User: A glutamate sits beside a patch of isoleucines and leucines on my target, an ArsR family transcriptional regulator from Pseudomonadota. How does this 77-residue minibinder meet it?

Target: MSIERIIQEEARLTILKELMKQPNKALTSEAVRRFLLDFLLIDKPREWVEAQFQYLADLAAVDVIPAGTVKIARLTERGELHLSGHVSIAGVQRPGRV

Starting binder: SNVTADEFRARVEEIHRTVPPAQRAEAVRRLVQRFDLRSVERPGSHFIDVGDYRVKVIVSDEGEILVVRRRKPPGAQ

Computed backbone of the complex, before any changes:
């Protein structure tokens, strides 16, 4: 697995985890961009983050909602099942051992 | 040869103790290059805090290494 693939899969897991923490299970692409930079040292433009949202949406892990100049991702039930280890979503880092 | 995250951390901490602040980032970079991270048990991301910096080391399945360093925000713990 290449370095870029590792970064993508780590970012995708982190997106699901951070959505799960929200009262409404949703975050903007800009909020996600800031979190990835500040806590995961992933320095990518918002467009890259929105591409990760689309990847997750294509696999039914999130819904994507346009919001002016940004996008909103909202966690789905399937995304929650990945976080609990009940499903394995391709291209998303595993949630880790419990 | 086995290389563990704990051994890597110990060597980074030694750099902090023995190397002047202005030279620490380069010393860590050289350590990563000399320290064969391909023998770390699993590919992936490894984090280490060094003073006011957070260091991320990414190891690919093929043994490629990327090191990212970022100054922590004030008040971050």
């Amino acid at each position: 697995m290449s370095i870029e693939r590792i970064i993508q899969e780590e970012a995708r897991l982190t997106i699901l985890k951070e959505l799960m923490k929200q009262p409404n299970k949703a975050l903007t692409s800009e909020a996600v961009r800031r979190f990835l930079l500040d806590f995961l040292l992933i320095d990518k433009p918002r467009e890259w983050v929105e591409a990760q949202f689309q990847y997750l949406a294509d696999l039914a892990a999130v819904d994507v909602i346009p919001a002016g100049t940004v996008k909103i991702a909202r966690l789905t039930e399937r995304g929650e099942l990945h976080l609990s280890g009940h499903v394995s979503i391709a291209g998303v880092q595993r949630p880790g051992r419990v | 040869s086995n290389v563990t995250a704990d051994e890597f951390r110990a060597r980074v901490e030694e750099i902090h103790r023995t190397v002047p602040p202005a030279q620490r980032a380069e010393a860590v970079r050289r350590l990563v290059q000399r320290f064969d991270l391909r023998s770390v048990e699993r590919p992936g991301s490894h984090f280490i805090d060094v003073g006011d910096y957070r260091v991320k080391v990414i190891v690919s399945d093929e043994g490629e290494i990327l090191v990212v360093r970022r100054r922590k925000p004030p008040g971050a713990q």

Advisor: All structures and binding effects here come from a model, with no experiment behind them. That glutamate, target Glu10, forms a salt bridge with binder Lys56 and a hydrogen bond with binder Ser45. The binder's strands also cover the target's Ile3, Ile6, Ile7, Leu40 and Leu41.

User: In the binder, is phenylalanine 47 to leucine tolerated without loss of affinity?

Advisor: Yes, and predicted affinity even improves, making this mutant the running best. Leucine rests against target Leu40 as the ring does, so a smaller hydrophobic group seems sufficient. Binder Arg42 also gains contact with target Gln93.

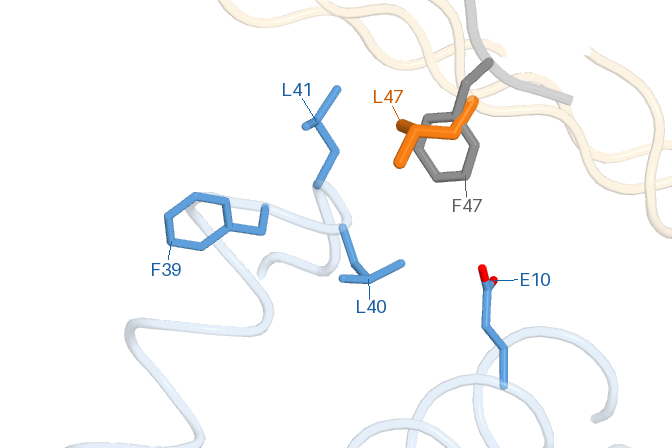
Phenylalanine 47 to leucine, with the old side chain gray, the new one orange, and target Glu10, Phe39, Leu40 and Leu41 blue. Dashes in these pictures mark polar contacts in a single prediction; the discussion ignores those that don't recur across predictions.

User: Does lysine 56 to phenylalanine raise, lower or preserve binding?

Advisor: It sharply lowers predicted binding, and no reliable pose emerges. Lysine pairs with target Glu10 and hydrogen-bonds to the target's Leu40 backbone, and a phenyl ring can do neither.

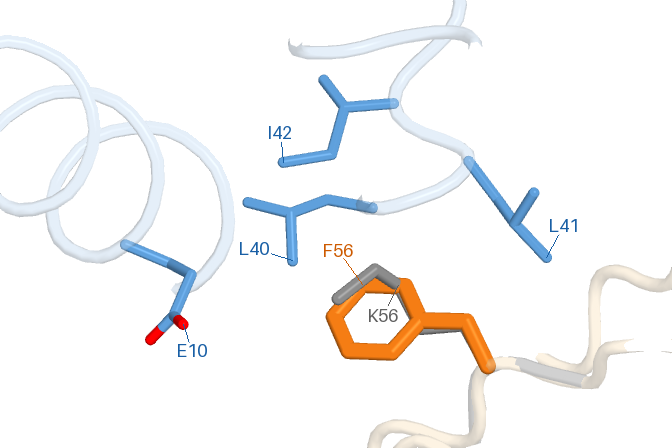
Lysine 56 to phenylalanine, with target Glu10, Leu40 and Leu41.

User: Do arginine 42 to glutamate and histidine 46 to phenylalanine help or hurt?

Advisor: They help in the model, and both carry forward. Position 42 touches target Gln93 with either charge, and position 46 has no stable target contact before or after, so the gain is unexplained.

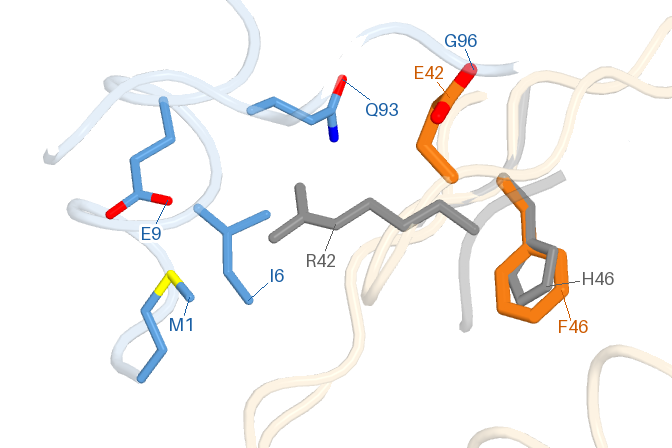
Arginine 42 to glutamate and histidine 46 to phenylalanine, with target Ile6, Glu9 and Gln93.

User: Are serine 45 to alanine, aspartate 61 to histidine, arginine 69 to isoleucine and arginine 70 to proline tolerated together?

Advisor: No, predicted affinity falls steeply. Positions 45, 61 and 70 lose their polar bonds to target Glu10, Met1 and Asp38, respectively, although binder Glu62 picks up the Met1 backbone. Binder Arg54 and Val68 also leave target Leu41. Proline may distort its strand, but no single mutation can be blamed.

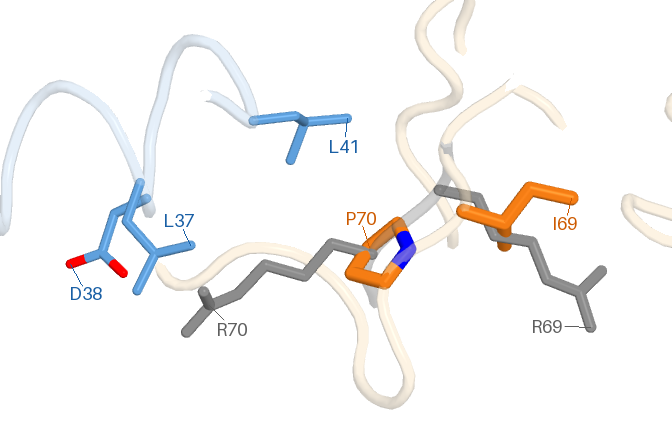
Arginine 70 to proline and arginine 69 to isoleucine, with target Leu37, Asp38 and Leu41.

User: Do arginine 54 to tyrosine and lysine 56 to phenylalanine raise, lower or preserve binding?

Advisor: They greatly lower expected binding. Both original residues lie against target Leu41, whereas the mutant cannot be placed with confidence. Phenylalanine 56 has that effect alone, so this says little about the tyrosine.

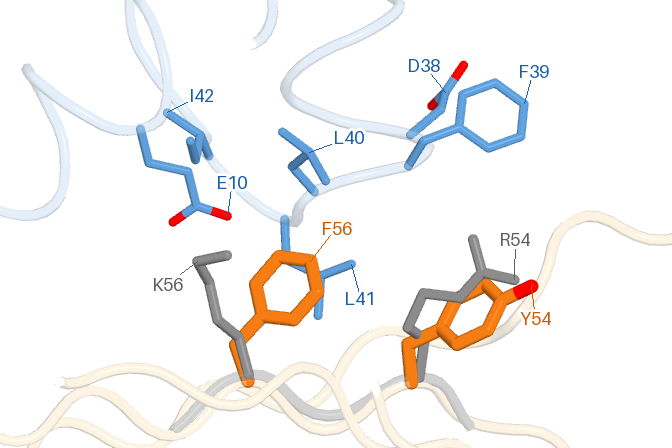
Lysine 56 to phenylalanine and arginine 54 to tyrosine, overlaid on the earlier pose, with target Glu10, Phe39 and Leu41.

User: Does arginine 70 to tryptophan help or hurt?

Advisor: It hurts badly in the prediction. Tryptophan still meets target Leu37 and Leu41 but lacks the salt bridge to target Asp38, a likely cost. Target Leu41 also trades contact with binder Val68 for binder Leu47.

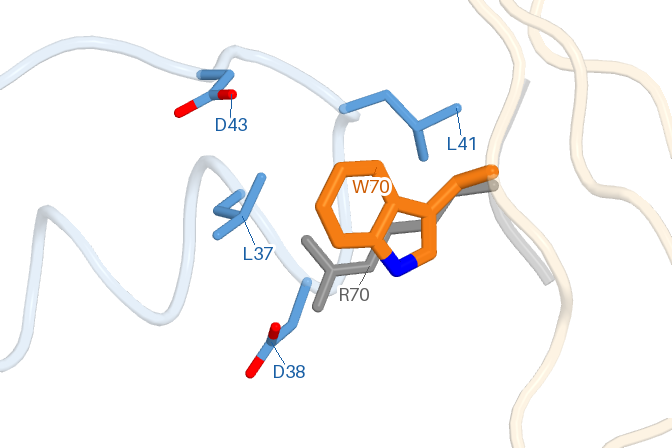
Arginine 70 to tryptophan, with target Leu37, Asp38 and Leu41.

User: Is lysine 56 to arginine tolerated?

Advisor: No, much of the computed affinity is lost. The bonds to target Glu10 and the Leu40 backbone survive, so the contacts don't explain it. Perhaps the broad guanidinium group fits less well than lysine's compact amine.

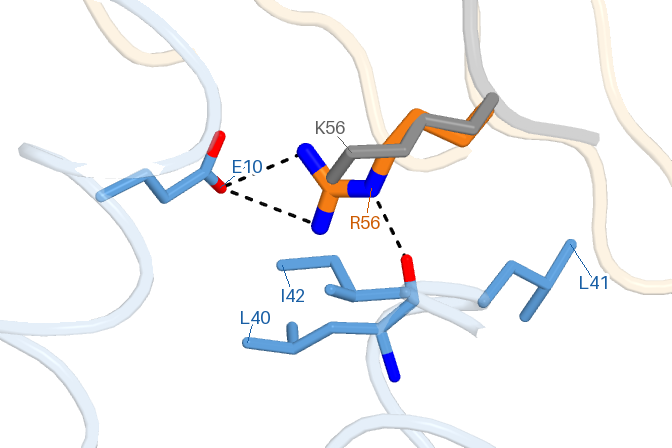
Lysine 56 to arginine, with target Glu10, Leu40 and Leu41.

User: Does leucine 66 to tryptophan raise, lower or preserve binding?

Advisor: It roughly preserves predicted binding, and leucine stays. The ring keeps target Ile3 and reaches target Ile7, while binder Ser60 also meets Ile3, all without evident benefit.

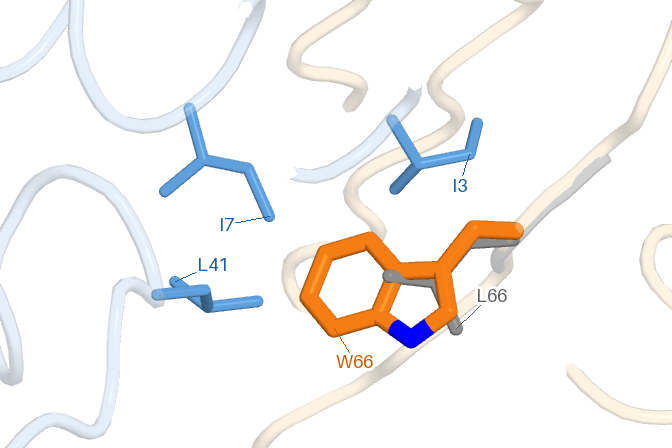
Leucine 66 to tryptophan, with target Ile3, Ile7 and Leu41.

User: Does arginine 69 to isoleucine alone help or hurt?

Advisor: It helps modelled binding and joins the running best. Either residue only grazes target Leu41, so the gain may come from isoleucine's preference for strands.

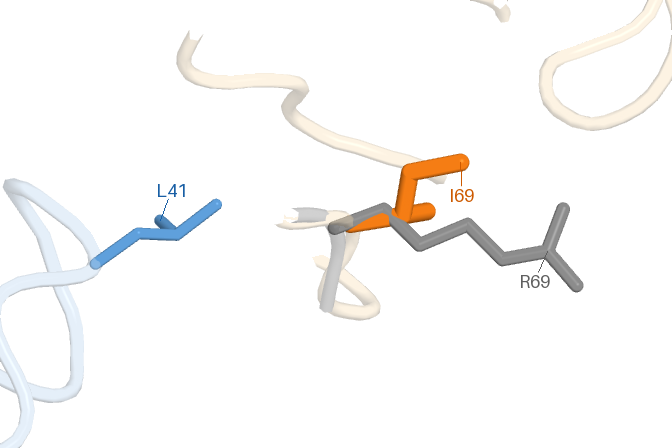
Arginine 69 to isoleucine, with target Leu41.

User: Is arginine 70 to serine tolerated?

Advisor: No, predicted affinity drops. Serine keeps target Leu41 but, being short and neutral, gives up target Leu37 and the salt bridge to Asp38.

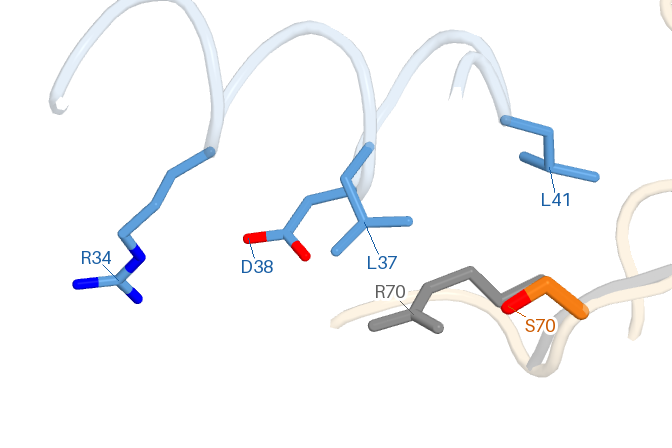
Arginine 70 to serine, with target Leu37, Asp38 and Leu41.

User: Does isoleucine 69 to phenylalanine raise, lower or preserve binding?

Advisor: It lowers computed binding a great deal. Both residues merely brush target Leu41, so the interface offers no clear reason.

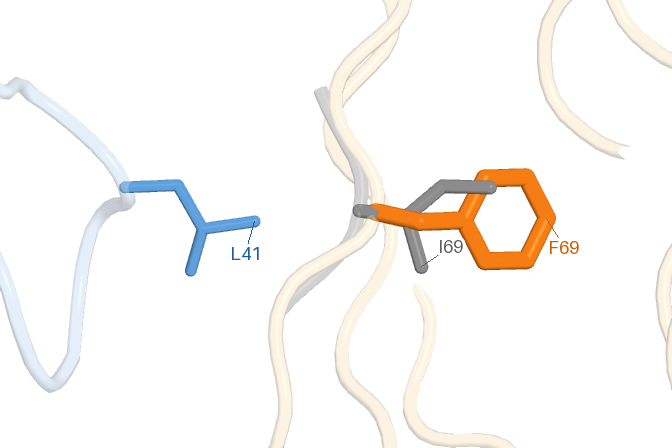
Isoleucine 69 to phenylalanine, with target Leu41.

User: Does leucine 66 to phenylalanine help or hurt?

Advisor: It hurts in the model, although contact with target Ile3 remains. Since the larger tryptophan is tolerated, bulk alone cannot explain this.

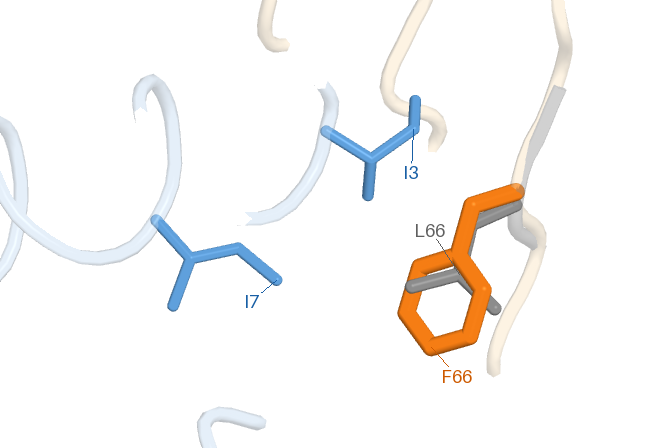
Leucine 66 to phenylalanine, with target Ile3 and Ile7.

User: Is proline 73 to tyrosine tolerated?

Advisor: Yes, predicted affinity even rises, and this mutant becomes the running best. This loop position lies against target Asp38 and Phe39 either way, but tyrosine may offer the phenylalanine a better, aromatic surface.

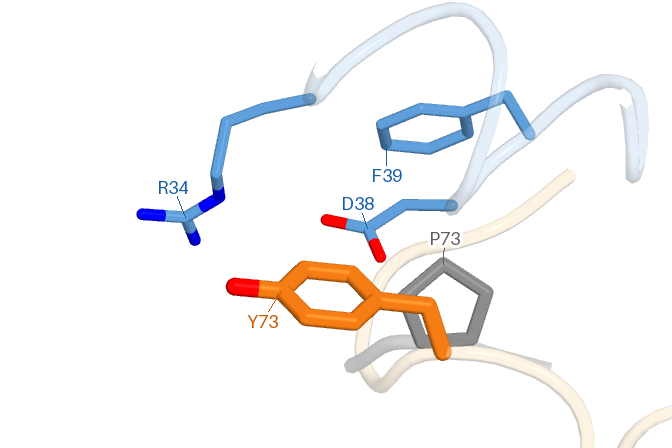
Proline 73 to tyrosine, with target Arg34, Asp38 and Phe39.

User: Do proline 43 to glycine, lysine 56 to arginine, valine 68 to isoleucine and tyrosine 73 to valine raise, lower or preserve binding?

Advisor: They lower expected binding severely. Position 43 loses its faint touch on target Ile6 and Gln93, while 68 and 73 keep their partners. Arginine 56 retains the polar bonds but loses packing against target Leu40. Already harmful alone, it is a plausible contributor.

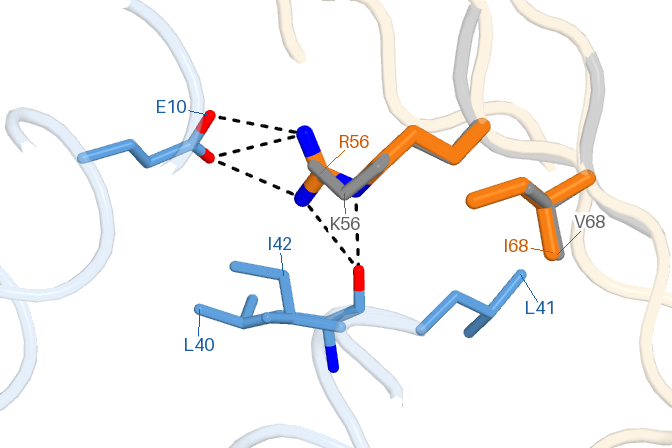
Lysine 56 to arginine and valine 68 to isoleucine, with target Glu10, Leu40 and Leu41.

User: Does arginine 70 to histidine help or hurt?

Advisor: It hurts predicted binding. Histidine holds target Leu41 but loses Leu37 and Asp38, probably for lack of reach and charge. Binder Lys56 also loses its packing against target Leu40.

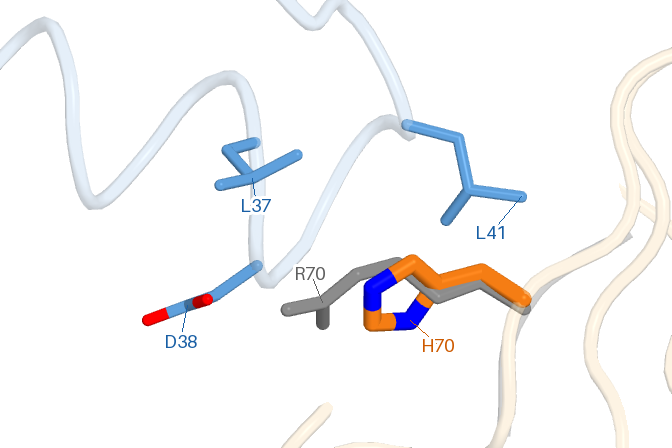
Arginine 70 to histidine, with target Leu37, Asp38 and Leu41.

User: Are glutamate 42 to methionine, valine 55 to alanine, isoleucine 58 to valine and valine 68 to alanine tolerated?

Advisor: Yes, computed affinity improves, and all four carry forward. Position 42 shifts from target Gln93 to Glu10, and valine 58 still covers target Ile3, Ile6 and Ile7. Position 68 now only skims target Leu41, as 55 does throughout, and binder Lys56 loses packing against target Leu40. Smaller side chains may let the sheet settle better, but no mutation can be credited individually.

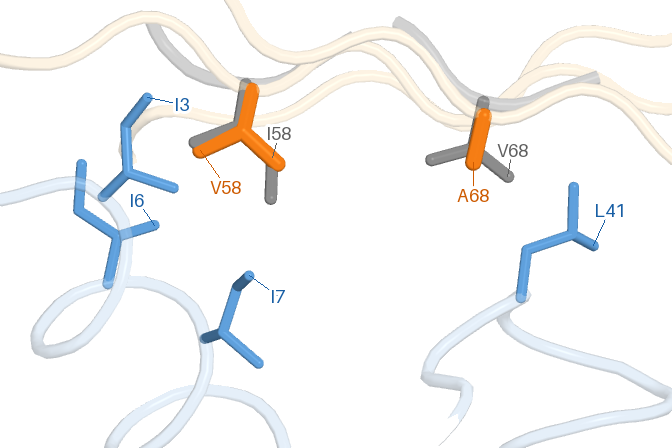
Isoleucine 58 to valine and valine 68 to alanine, with target Ile3, Ile6, Ile7 and Leu41.

User: Do glycine 44 to valine, leucine 47 to isoleucine, lysine 56 to tyrosine and isoleucine 65 to phenylalanine raise, lower or preserve binding?

Advisor: They lower predicted binding drastically, leaving no trustworthy pose. In the running best, 44 and 65 hardly reach the target, 47 meets its Leu40, and 56 pairs with its Glu10. Losing lysine is the likeliest cause, though it is not isolated here.

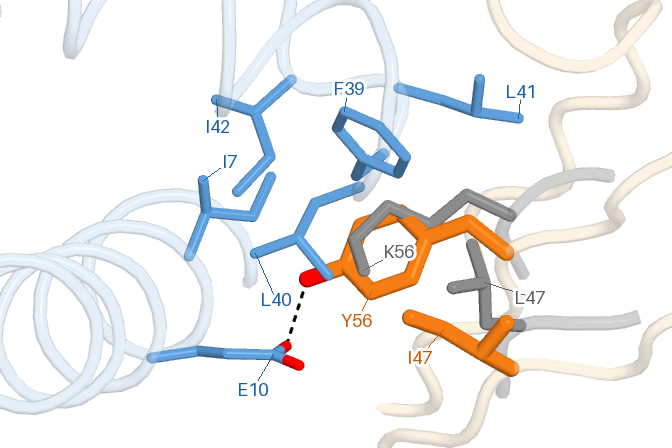
Lysine 56 to tyrosine and leucine 47 to isoleucine, with target Glu10, Leu40 and Leu41.

User: Does isoleucine 65 to valine help or hurt?

Advisor: It hurts greatly in the model. Both residues scarcely touch target Ile3, and although binder Pro43 loses target Gln93, the contacts hardly account for so large a drop.

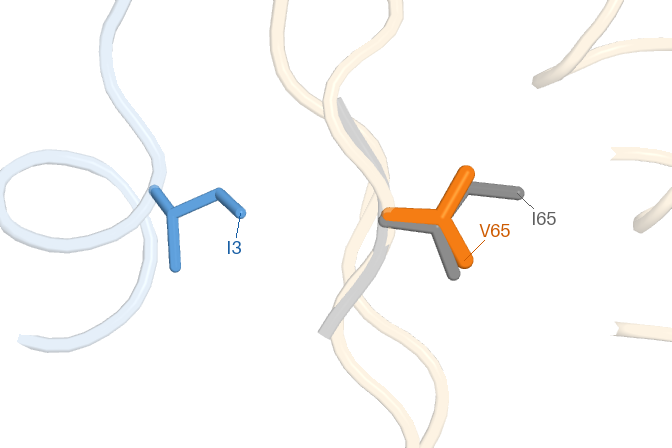
Isoleucine 65 to valine, with target Ile3.

User: Is lysine 56 to glutamine tolerated?

Advisor: No, predicted affinity plunges, and the binder's placement becomes uncertain. Glutamine can donate hydrogen bonds but cannot replace the salt bridge to target Glu10, suggesting that polarity alone is insufficient.

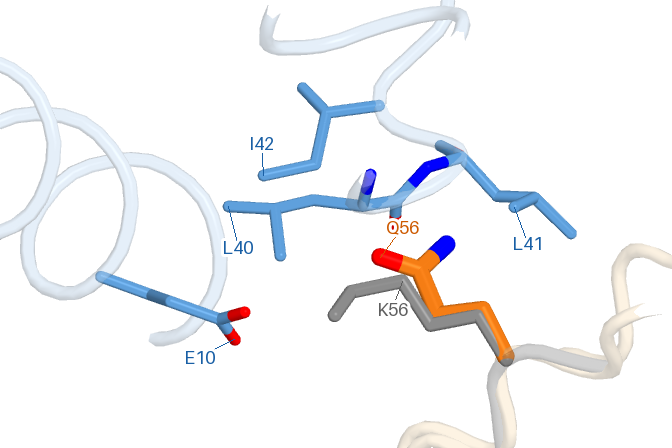
Lysine 56 to glutamine, overlaid on the earlier pose, with target Glu10, Leu40 and Leu41.

User: Which design is best overall?

Advisor: The one carrying Met42, Phe46, Leu47, Ala55, Val58, Ala68, Ile69 and Tyr73. It is predicted to bind far better than the start, with a confidently modelled interface.

Final binder: SNVTADEFRARVEEIHRTVPPAQRAEAVRRLVQRFDLRSVEMPGSFLIDVGDYRAKVVVSDEGEILVAIRRKYPGAQ

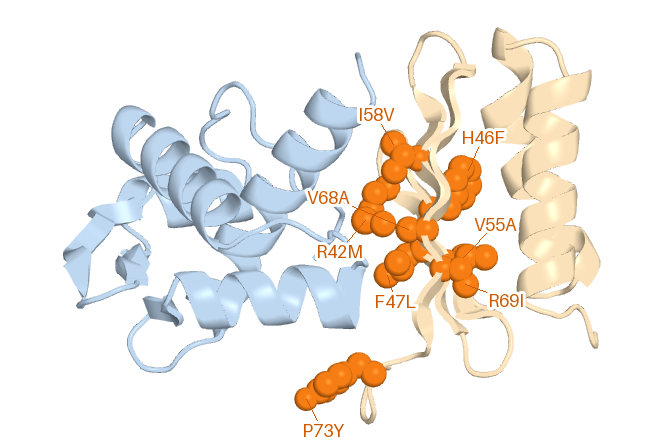
The final complex, with the target pale blue, the binder pale orange and side chains that differ from the start as orange spheres.

User: What does this target want from a binder?

Advisor: Above all, the predictions favor lysine at binder position 56, linking target Glu10 to the target's Leu40 backbone, with binder Ser45 also bonding to Glu10. Around it they favor modest aliphatic side chains: binder Leu47 on target Leu40, Val58 on the target's isoleucine patch, and Leu66 on target Ile3.

At the edges, binder Asp61 holds target Met1, and binder Tyr73 covers target Asp38 and Phe39. Long, positively charged arginine is preferred at 70, across target Leu37 and Leu41. Its salt bridge to Asp38 is absent from the final model, so shape may matter alongside charge. Isoleucines are favored at binder 65 and 69 despite little target contact.

The predictions argue against replacing Lys56, even with arginine, exchanging Arg70, shortening Ile65, or putting phenylalanine at 66 or 69.